# Designing an antibody Fv against a YruB-family glutaredoxin-like protein

The target was a YruB-family glutaredoxin-like protein from Methanocella: MKKVKIYSQPTCPDCNNVKAYLDRKGVPYEDINVQEDKKAMEEMVRRYGIRVTPVIIIGDRVMVGFNAPKLNKLLSAED

The starting Fv, numbered sequentially along each chain, was: VH: QVQLVQSGAEVKKPGASVKVSCKASGYTFTDYSMNWVRQAPGQGLEWMGLINSEGIYTNYAQKLQGRVTMTTDTSTSTAYMELRSLRSDDTAVYYCARLDDTGSLDYWGQGTLVTVSS VL: DIQMTQSPSSLSASVGDRVTITCKASQNIDYWLGWYQQKPGKAPKRLIYSASSLDSGVPSRFSGSGSGTEFTLTISNLQPEDFATYYCQQDYSSPLTFGQGTKLEIK

Computed backbone of the complex, before any changes:
């Protein structure tokens, strides 16, 4: 099972939508709130050069923003 | 101390490809993305793109999309930028630069001159 | 893409002067702007990040200000070693675009 990590903010609608989607699908994920965790925000910025959320890490792949068809494809892709 | 050391100057003909290396030291390579910036002679700085040092995320400038590939080798802490289908207006100094936790470019390589001429 | 427009494109000043370079963004970038100094034949060097934060080892005669769409770099008590080209760069969103540069010549 692929590990899913989400850099998110509580005020980010797409962040809430992707978490709700994964909850409905029964997919576990680590939720990292970059609004409250300055070190996590800094990590997201320096590792990916991205200031917008969500940033979704799925194994060795990255998705920026929420797109349900694309997320589904990444979750089910064979390695 | 952070250091970015780039490969040496190259002379290429139009239509060829070039691959520039950037070896990082003095920090945990996978903690920082690597950016590539070029500067044509007598001109300003042009951002080319970035790669997350684990090699799982790239973002290229639109004008270079399709011609540029950025890669990394984490075992050697080295980033690579390959530019294909070279044209004379690709003549420039190519820099690698580290993006830090502020989101700006804190350390730069010495630059690699790529000359494209017939 | 966010366009960054610097002014002036060049200027001459004397040692001891105060000079101001401006940078305008085509859209709101909050304070996500850096200033870089480049001397001939050398790689750029970061001076300022996040609009106004001075990088380590940069003399206090350099200062940055602004937010939103308009930003300034001020050099007080100009020194001979400040002869260089200065670039702003927005780091709000990709692509991370630079201004055209401002060449500062010391009289």
């Amino acid at each position: 099972m692929k590990k899913v990590k989400i850099y998110s903010q509580p005020t980010c609608p797409d962040c809430n939508n992707v978490k709700a989607y994964l909850d409905r699908k029964g997919v576990p994920y680590e939720d990292i709130n970059v609004q409250e965790d300055k070190k996590a925000m800094e990590e997201m910025v320096r590792r990916y050069g991205i200031r917008v959320t969500p940033v979704i890490i799925i194994g060795d792949r990255v998705m920026v923003g929420f797109n349900a068809p694309k997320l589904n494809k990444l979750l089910s892709a064979e390695d | 101390q952070v250091q970015l050391v780039q490969s040496g100057a190259e002379v290429k003909k139009p239509g060829a490809s070039v691959k520039v290396s950037c070896k990082a030291s003095g920090y945990t390579f996978t903690d920082y993305s690597m950016n590539w910036v070029r500067q044509a002679p007598g001109q300003g700085l042009e951002w080319m793109g970035l790669i997350n040092s684990e090699g799982i995320y790239t973002n290229y400038a639109q004008k270079l999309q399709g011609r540029v590939t950025m890669t990394t080798d984490t075992s050697t802490s080295t980033a690579y930028m390959e530019l294909r289908s070279l044209r004379s207006d690709d003549t420039a100094v190519y820099y690698c630069a580290r993006l830090d936790d502020t989101g700006s470019l804190d350390y730069w390589g010495q630059g690699t001159l790529v000359t494209v001429s017939s | 893409d966010i366009q960054m427009t610097q002014s002036p494109s060049s200027l001459s000043a004397s040692v001891g002067d105060r000079v101001t370079i401006t940078c305008k963004a085509s859209q709101n970038i909050d304070y996500w702007l850096g200033w870089y100094q480049q001397k001939p034949g050398k790689a750029p060097k970061r001076l300022i990040y996040s609009a106004s934060s001075l990088d380590s080892g940069v003399p206090s005669r350099f200062s940055g200000s602004g937010s939103g769409t308009e930003f300034t770099l001020t050099i007080s008590n100009l020194q001979p070693e400040d002869f260089a080209t200065y670039y702003c760069q927005q780091d709000y969103s990709s692509p991370l675009t630079f201004g055209q540069g401002t060449k500062l010549e010391i009289k």

Every structure and outcome here was computed, and none was measured.

Design 1. VH S33→A/L99→M changed two loops. In CDR-H1, S33 hydrogen-bonded to the backbone of target R46 through both its backbone and its hydroxyl, while L99 in CDR-H3 lay against target V45, R46 and G49. With these substitutions, the binder's predicted hold tightened, and the variant became the running best. A33 kept the bond between backbones, and M99 rested on G49 alone. The hydroxyl was apparently dispensable, but the contacts did not explain the gain.

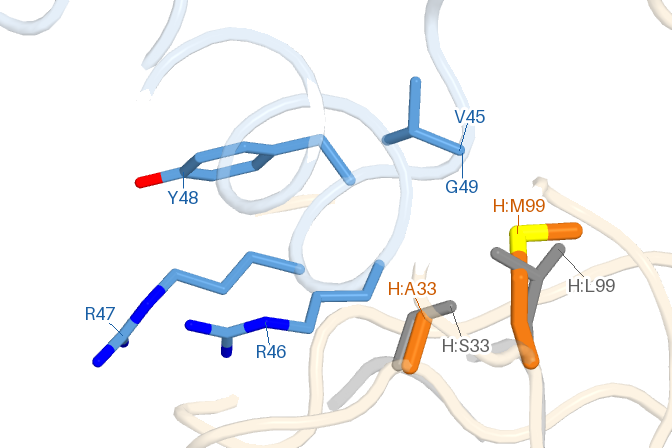
VH S33→A/L99→M near target V45 to G49, with old side chains in gray, new ones in orange and target residues in blue. Dashes in these pictures mark polar contacts in a single prediction; the text follows the consensus of the predictions, so the two can differ.

Design 2. VH L50→V/Y57→F altered CDR-H2, where L50 grazed target Y48 and G49, and Y57 covered target Y48, I50, V62 and V64. In predicted binding, the advantage went to the running best. Both new residues kept those contacts, but VH T30 lost its hydrogen bond to target R47, and the salt bridges from VH D31 to target R47 and from VH D101 to target R46 disappeared. Trimming these side chains may have shifted the neighbouring loops.

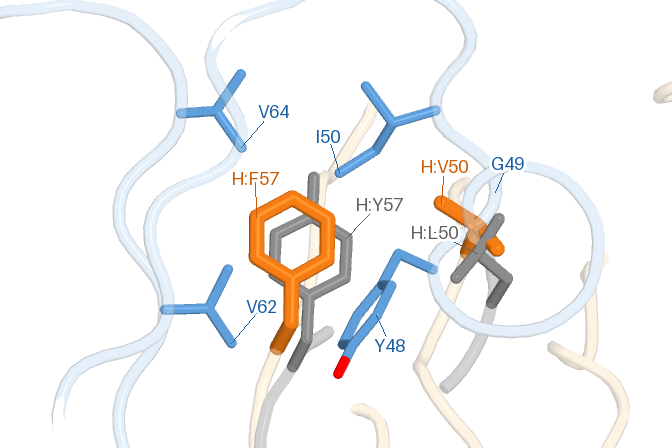
VH L50→V/Y57→F beside target Y48, G49, I50, V62 and V64.

Design 3. VH A33→P/S53→D replaced the alanine whose backbone bonded to target R46 and a CDR-H2 serine with no lasting target contact. The pair was expected to make binding much weaker, and was dropped. The variant could not be placed reliably on the target. Proline lacks an amide hydrogen and constrains the backbone, so it may have broken that bond, although the new charge could also have mattered.

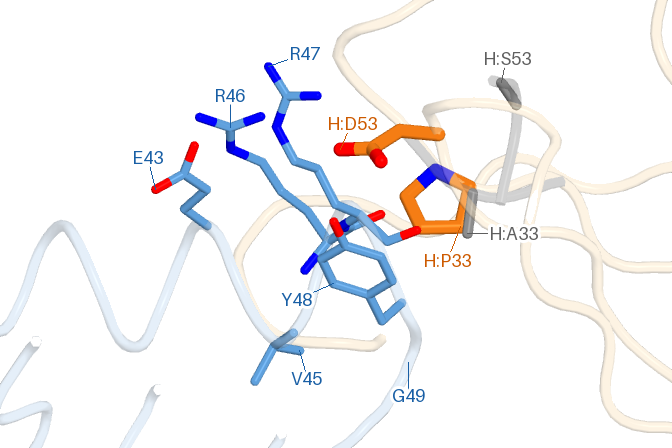
VH A33→P/S53→D laid onto the earlier design's pose, near target R46, R47 and Y48.

Design 4. In VH N52→R/VL D91→Y, the CDR-H2 asparagine had bonded to the backbone of target R47 and leaned on target Y48, while the CDR-L3 aspartate had held target R51 by a salt bridge and a backbone hydrogen bond. Modelled binding trailed far behind that of the running best. No dependable arrangement emerged. Arginine was perhaps too long for the asparagine's place, and tyrosine could not balance the charge of R51.

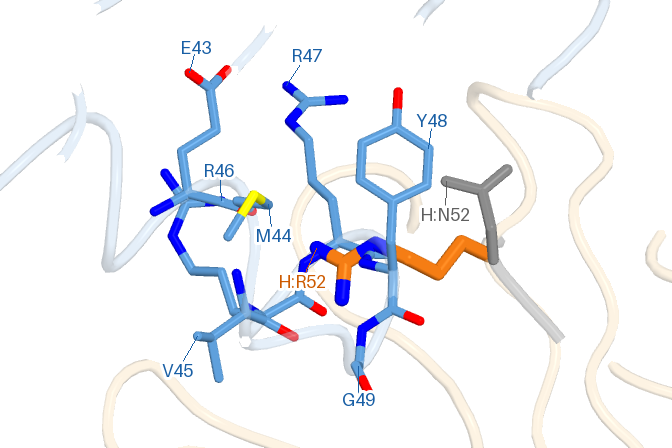
VH N52→R superimposed on the earlier design's pose, with target E43 to G49.

Design 5. VH D31→W/N52→F introduced two aromatic rings. D31 in CDR-H1 formed a salt bridge with target R47 and a backbone hydrogen bond to target R46, and N52 engaged target R47 and Y48. The computed hold loosened greatly, and the running best stayed. The new contacts were uncertain, but neither ring could be expected to reproduce the polar interactions of the small side chain it replaced.

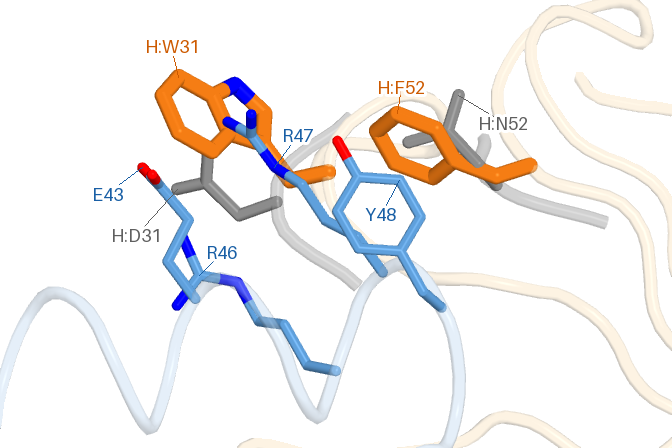
VH D31→W/N52→F with target E43, R46, R47 and Y48.

Design 6. VH Y57→K/G103→R changed the tyrosine lying across target Y48, I50, V62 and V64, and a CDR-H3 glycine that skimmed target V45 and R51. The binding prediction favored the running best by a wide margin. The variant's position on the target was unresolved. Lysine probably suited the hydrophobic patch poorly, and the new arginine may have been repelled by R51.

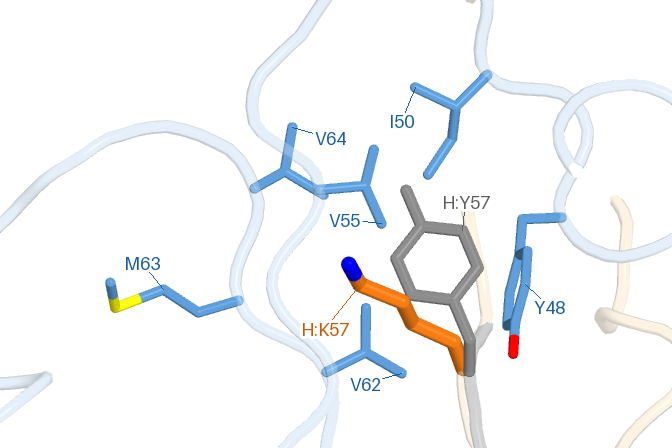
VH Y57→K laid onto the earlier design's pose, near target Y48, I50, V62 and V64.

Design 7. Next came VH D101→G/VL Y92→K. D101 in CDR-H3 formed a salt bridge with target R46 but also pressed against the like-charged target E42, and Y92 in CDR-L3 only brushed target R51. These substitutions were expected to make binding tighter, and both entered the running best. G101 lightly touched target E42, V45 and R46, while K92 stayed at the fringe of R51. Relief of repulsion plausibly outweighed the lost salt bridge, though the lysine's share was unknown.

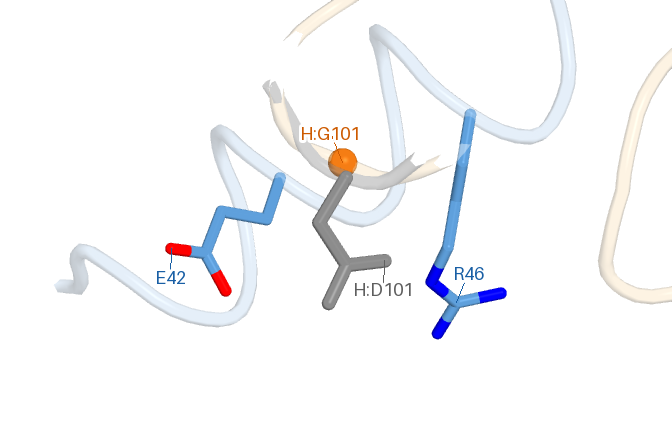
VH D101→G beside target E42 and R46.

Design 8. VH D31→Q/L50→S replaced the salt-bridge partner of target R47 and the leucine grazing target Y48 and G49. Predicted binding fell far short of that of the running best. Q31 hydrogen-bonded to target R46 but made no salt bridge, and S50 had no persistent contact. VH N52 also lost its bond to R47, and VH Y57 came away from Y48. The charge probably mattered, and the leucine may have braced its CDR-H2 neighbours.

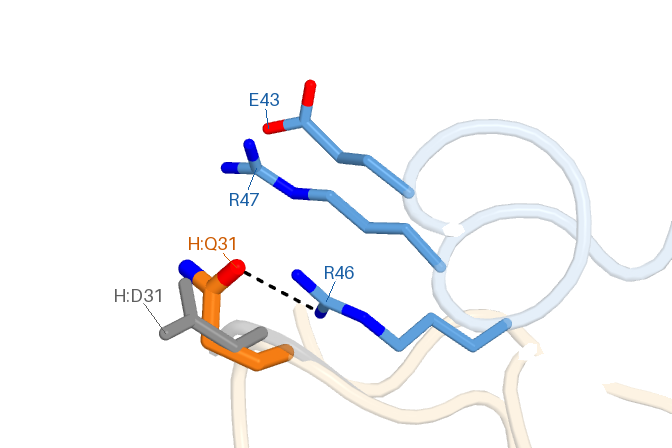
VH D31→Q with target E43, R46 and R47.

Design 9. VH A33→S/G101→S placed serines where alanine bonded to the backbone of target R46 and glycine skimmed the target helix at E42, V45 and R46. The modelled hold slackened sharply, so neither was kept. S33 added a hydrogen bond to R46 and contact with target R47, and S101 pressed on E42. These added contacts did not explain the loss, although crowding or burying hydroxyls against the helix could have been costly.

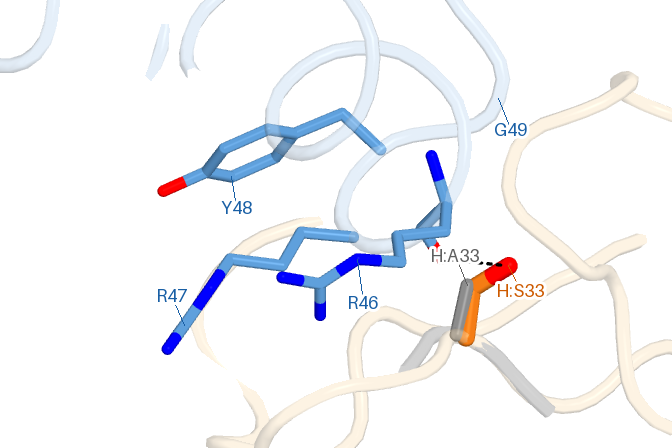
VH A33→S near target R46, R47, Y48 and G49.

Design 10. In VH G103→M/VL W32→F, the glycine had scarcely reached target V45 and R51, while the CDR-L1 tryptophan had rested against R51. In computed binding, the advantage went to the variant, which became the running best. M103 lay against target V45, G49 and R51, and F32 kept an aromatic ring on R51. Methionine likely filled unused space, but its effect was not separated from that of the smaller ring.

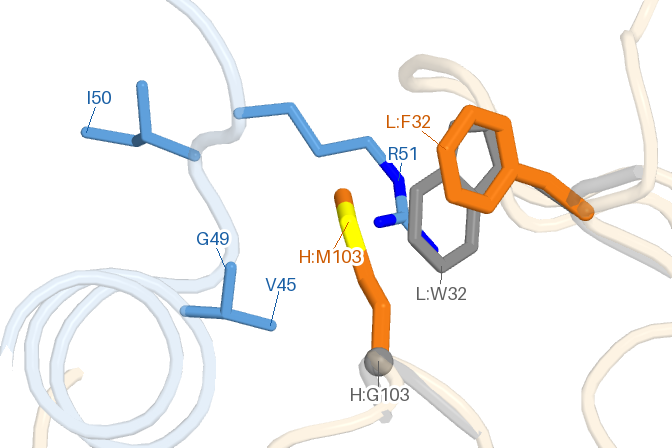
VH G103→M/VL W32→F with target V45, G49, I50 and R51.

Design 11. VH A33→S/Y57→N changed the alanine bonded to target R46 and the tyrosine that now covered target Y48, I50 and V62. The pair was predicted to weaken binding, and was set aside. S33 again added a bond to R46. N57 bonded to the backbone of target D60 and touched V62, but left Y48 and I50. Extra hydrogen bonds seemed a poor exchange for aromatic packing.

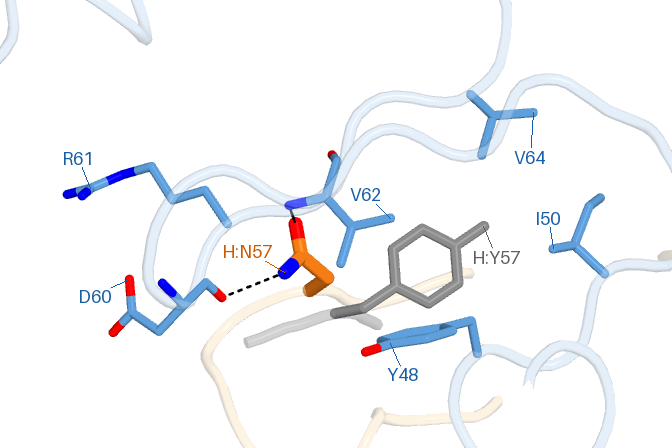
VH Y57→N near target Y48, I50, D60 and V62.

Design 12. VH D31→E/Y57→R lengthened the acid paired with target R47 and replaced the ring on target Y48, I50 and V62. Modelled binding trailed that of the running best. E31 formed salt bridges with target R46 and R47 but approached the like-charged target E43. R57 kept Y48 and I50 and bonded to the Y48 backbone, yet lost V62, while VH M103 lost target G49. Repulsion and thinner packing may have outweighed the new polar contacts.

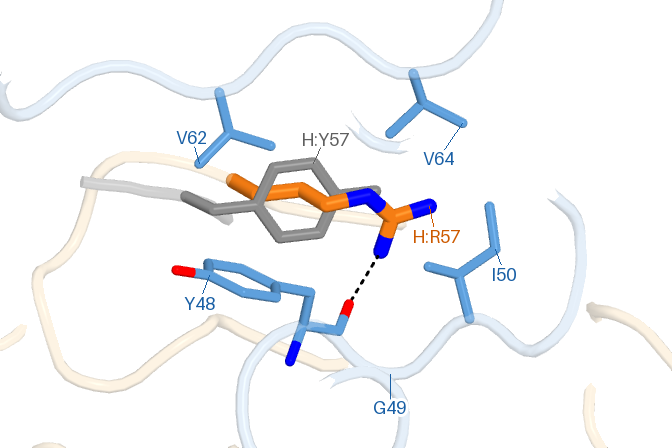
VH Y57→R beside target Y48, G49, I50, V62 and V64.

Design 13. VH G101→D/M103→G restored two starting residues, where glycine skimmed target E42, V45 and R46 and methionine lay on target V45, G49 and R51. The predicted hold loosened, leaving the running best in place. D101 again sat against E42 and R46, and G103 hardly reached V45 and R51. Renewed repulsion, lost packing or both were the likely cause, in keeping with designs 7 and 10.

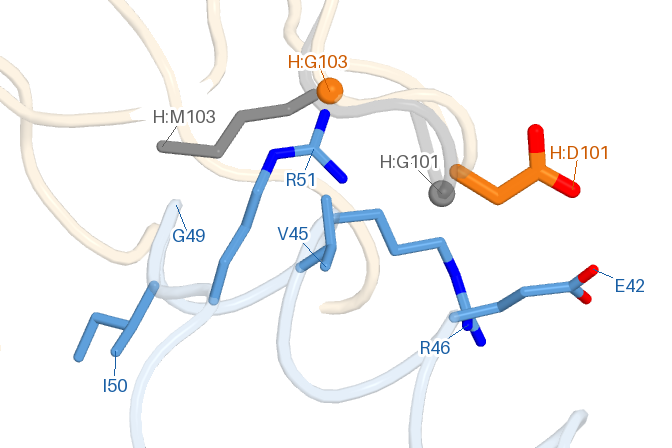
VH G101→D/M103→G with target E42, V45, R46, G49 and R51.

Design 14. VH N52→L/D100→S replaced the asparagine engaging target R47 and Y48, and a CDR-H3 aspartate at the edge of target V45 and R46. The running best had a large advantage in predicted binding. No trustworthy placement was found for the variant. Leucine is close to asparagine in size but its side chain cannot hydrogen-bond, a plausible cause, although D100 might also have supported its own loop.

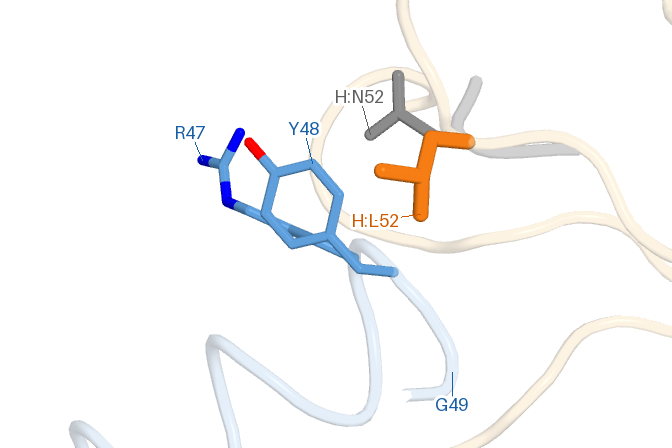
VH N52→L superimposed on the earlier design's pose, with target R47, Y48 and G49.

Design 15. VH Y32→I/I56→L changed a CDR-H1 tyrosine lying against target R46 and a CDR-H2 isoleucine resting on target D60 and V62. These substitutions were expected to make binding weaker, and were not kept. I32 only brushed R46. L56 retained both contacts, but the adjacent VH Y57 lost target Y48. A flat ring probably suited the arginine better, and the altered branching may have nudged Y57.

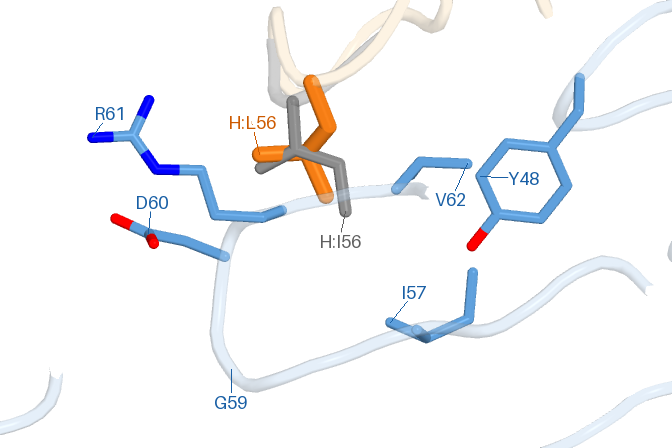
VH I56→L near target Y48, D60 and V62.

The overall best was design 10, which carried VH S33→A/L99→M/D101→G/G103→M and VL W32→F/Y92→K. Its interface was modelled with confidence, and its predicted binding was far better than the starting design's.

Its sequence was: VH: QVQLVQSGAEVKKPGASVKVSCKASGYTFTDYAMNWVRQAPGQGLEWMGLINSEGIYTNYAQKLQGRVTMTTDTSTSTAYMELRSLRSDDTAVYYCARMDGTMSLDYWGQGTLVTVSS VL: DIQMTQSPSSLSASVGDRVTITCKASQNIDYFLGWYQQKPGKAPKRLIYSASSLDSGVPSRFSGSGSGTEFTLTISNLQPEDFATYYCQQDKSSPLTFGQGTKLEIK

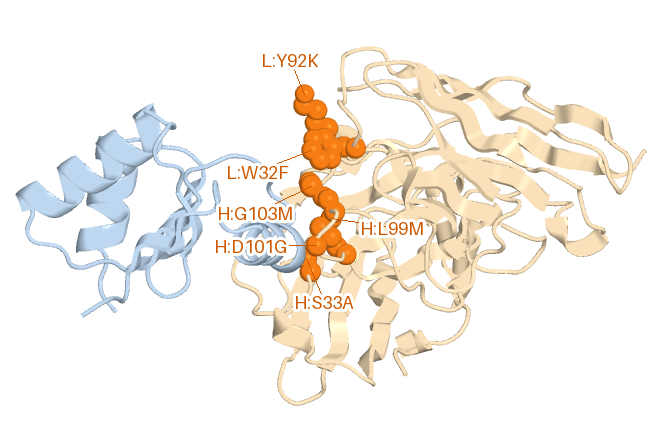
The whole final complex, with the target in pale blue, the binder in pale orange and the side chains that differ from the start as orange spheres.

What did this target want from a binder? Substitutions always came in pairs, so the lessons for single positions remained inferences. At the end of the target helix, around R46, R47 and Y48, the predictions favored precise polar contacts: aspartate at VH 31 for the salt bridge, asparagine at VH 52 for the bond to the target backbone, and alanine at VH 33 with its own backbone free to bond. VH Y32 supplied a ring against R46, while VH T30 and E54, never varied, also held R47.

Beyond those contacts, the predictions favored tyrosine at VH 57 over target Y48, I50 and V62, with VH I56 and L50 alongside. In CDR-H3 they favored glycine at VH 101 near target E42, and methionines at VH 99 and 103 around target G49. Target R51 was enclosed by VH M103, an acid at VL 91, an aromatic ring at VL 32, and the backbones of VH T102 and VL K92. The predictions went against designs with proline or serine at VH 33, aspartate or serine at VH 101, or any tested replacement of VH D31, N52 or Y57, even when the change added hydrogen bonds or salt bridges.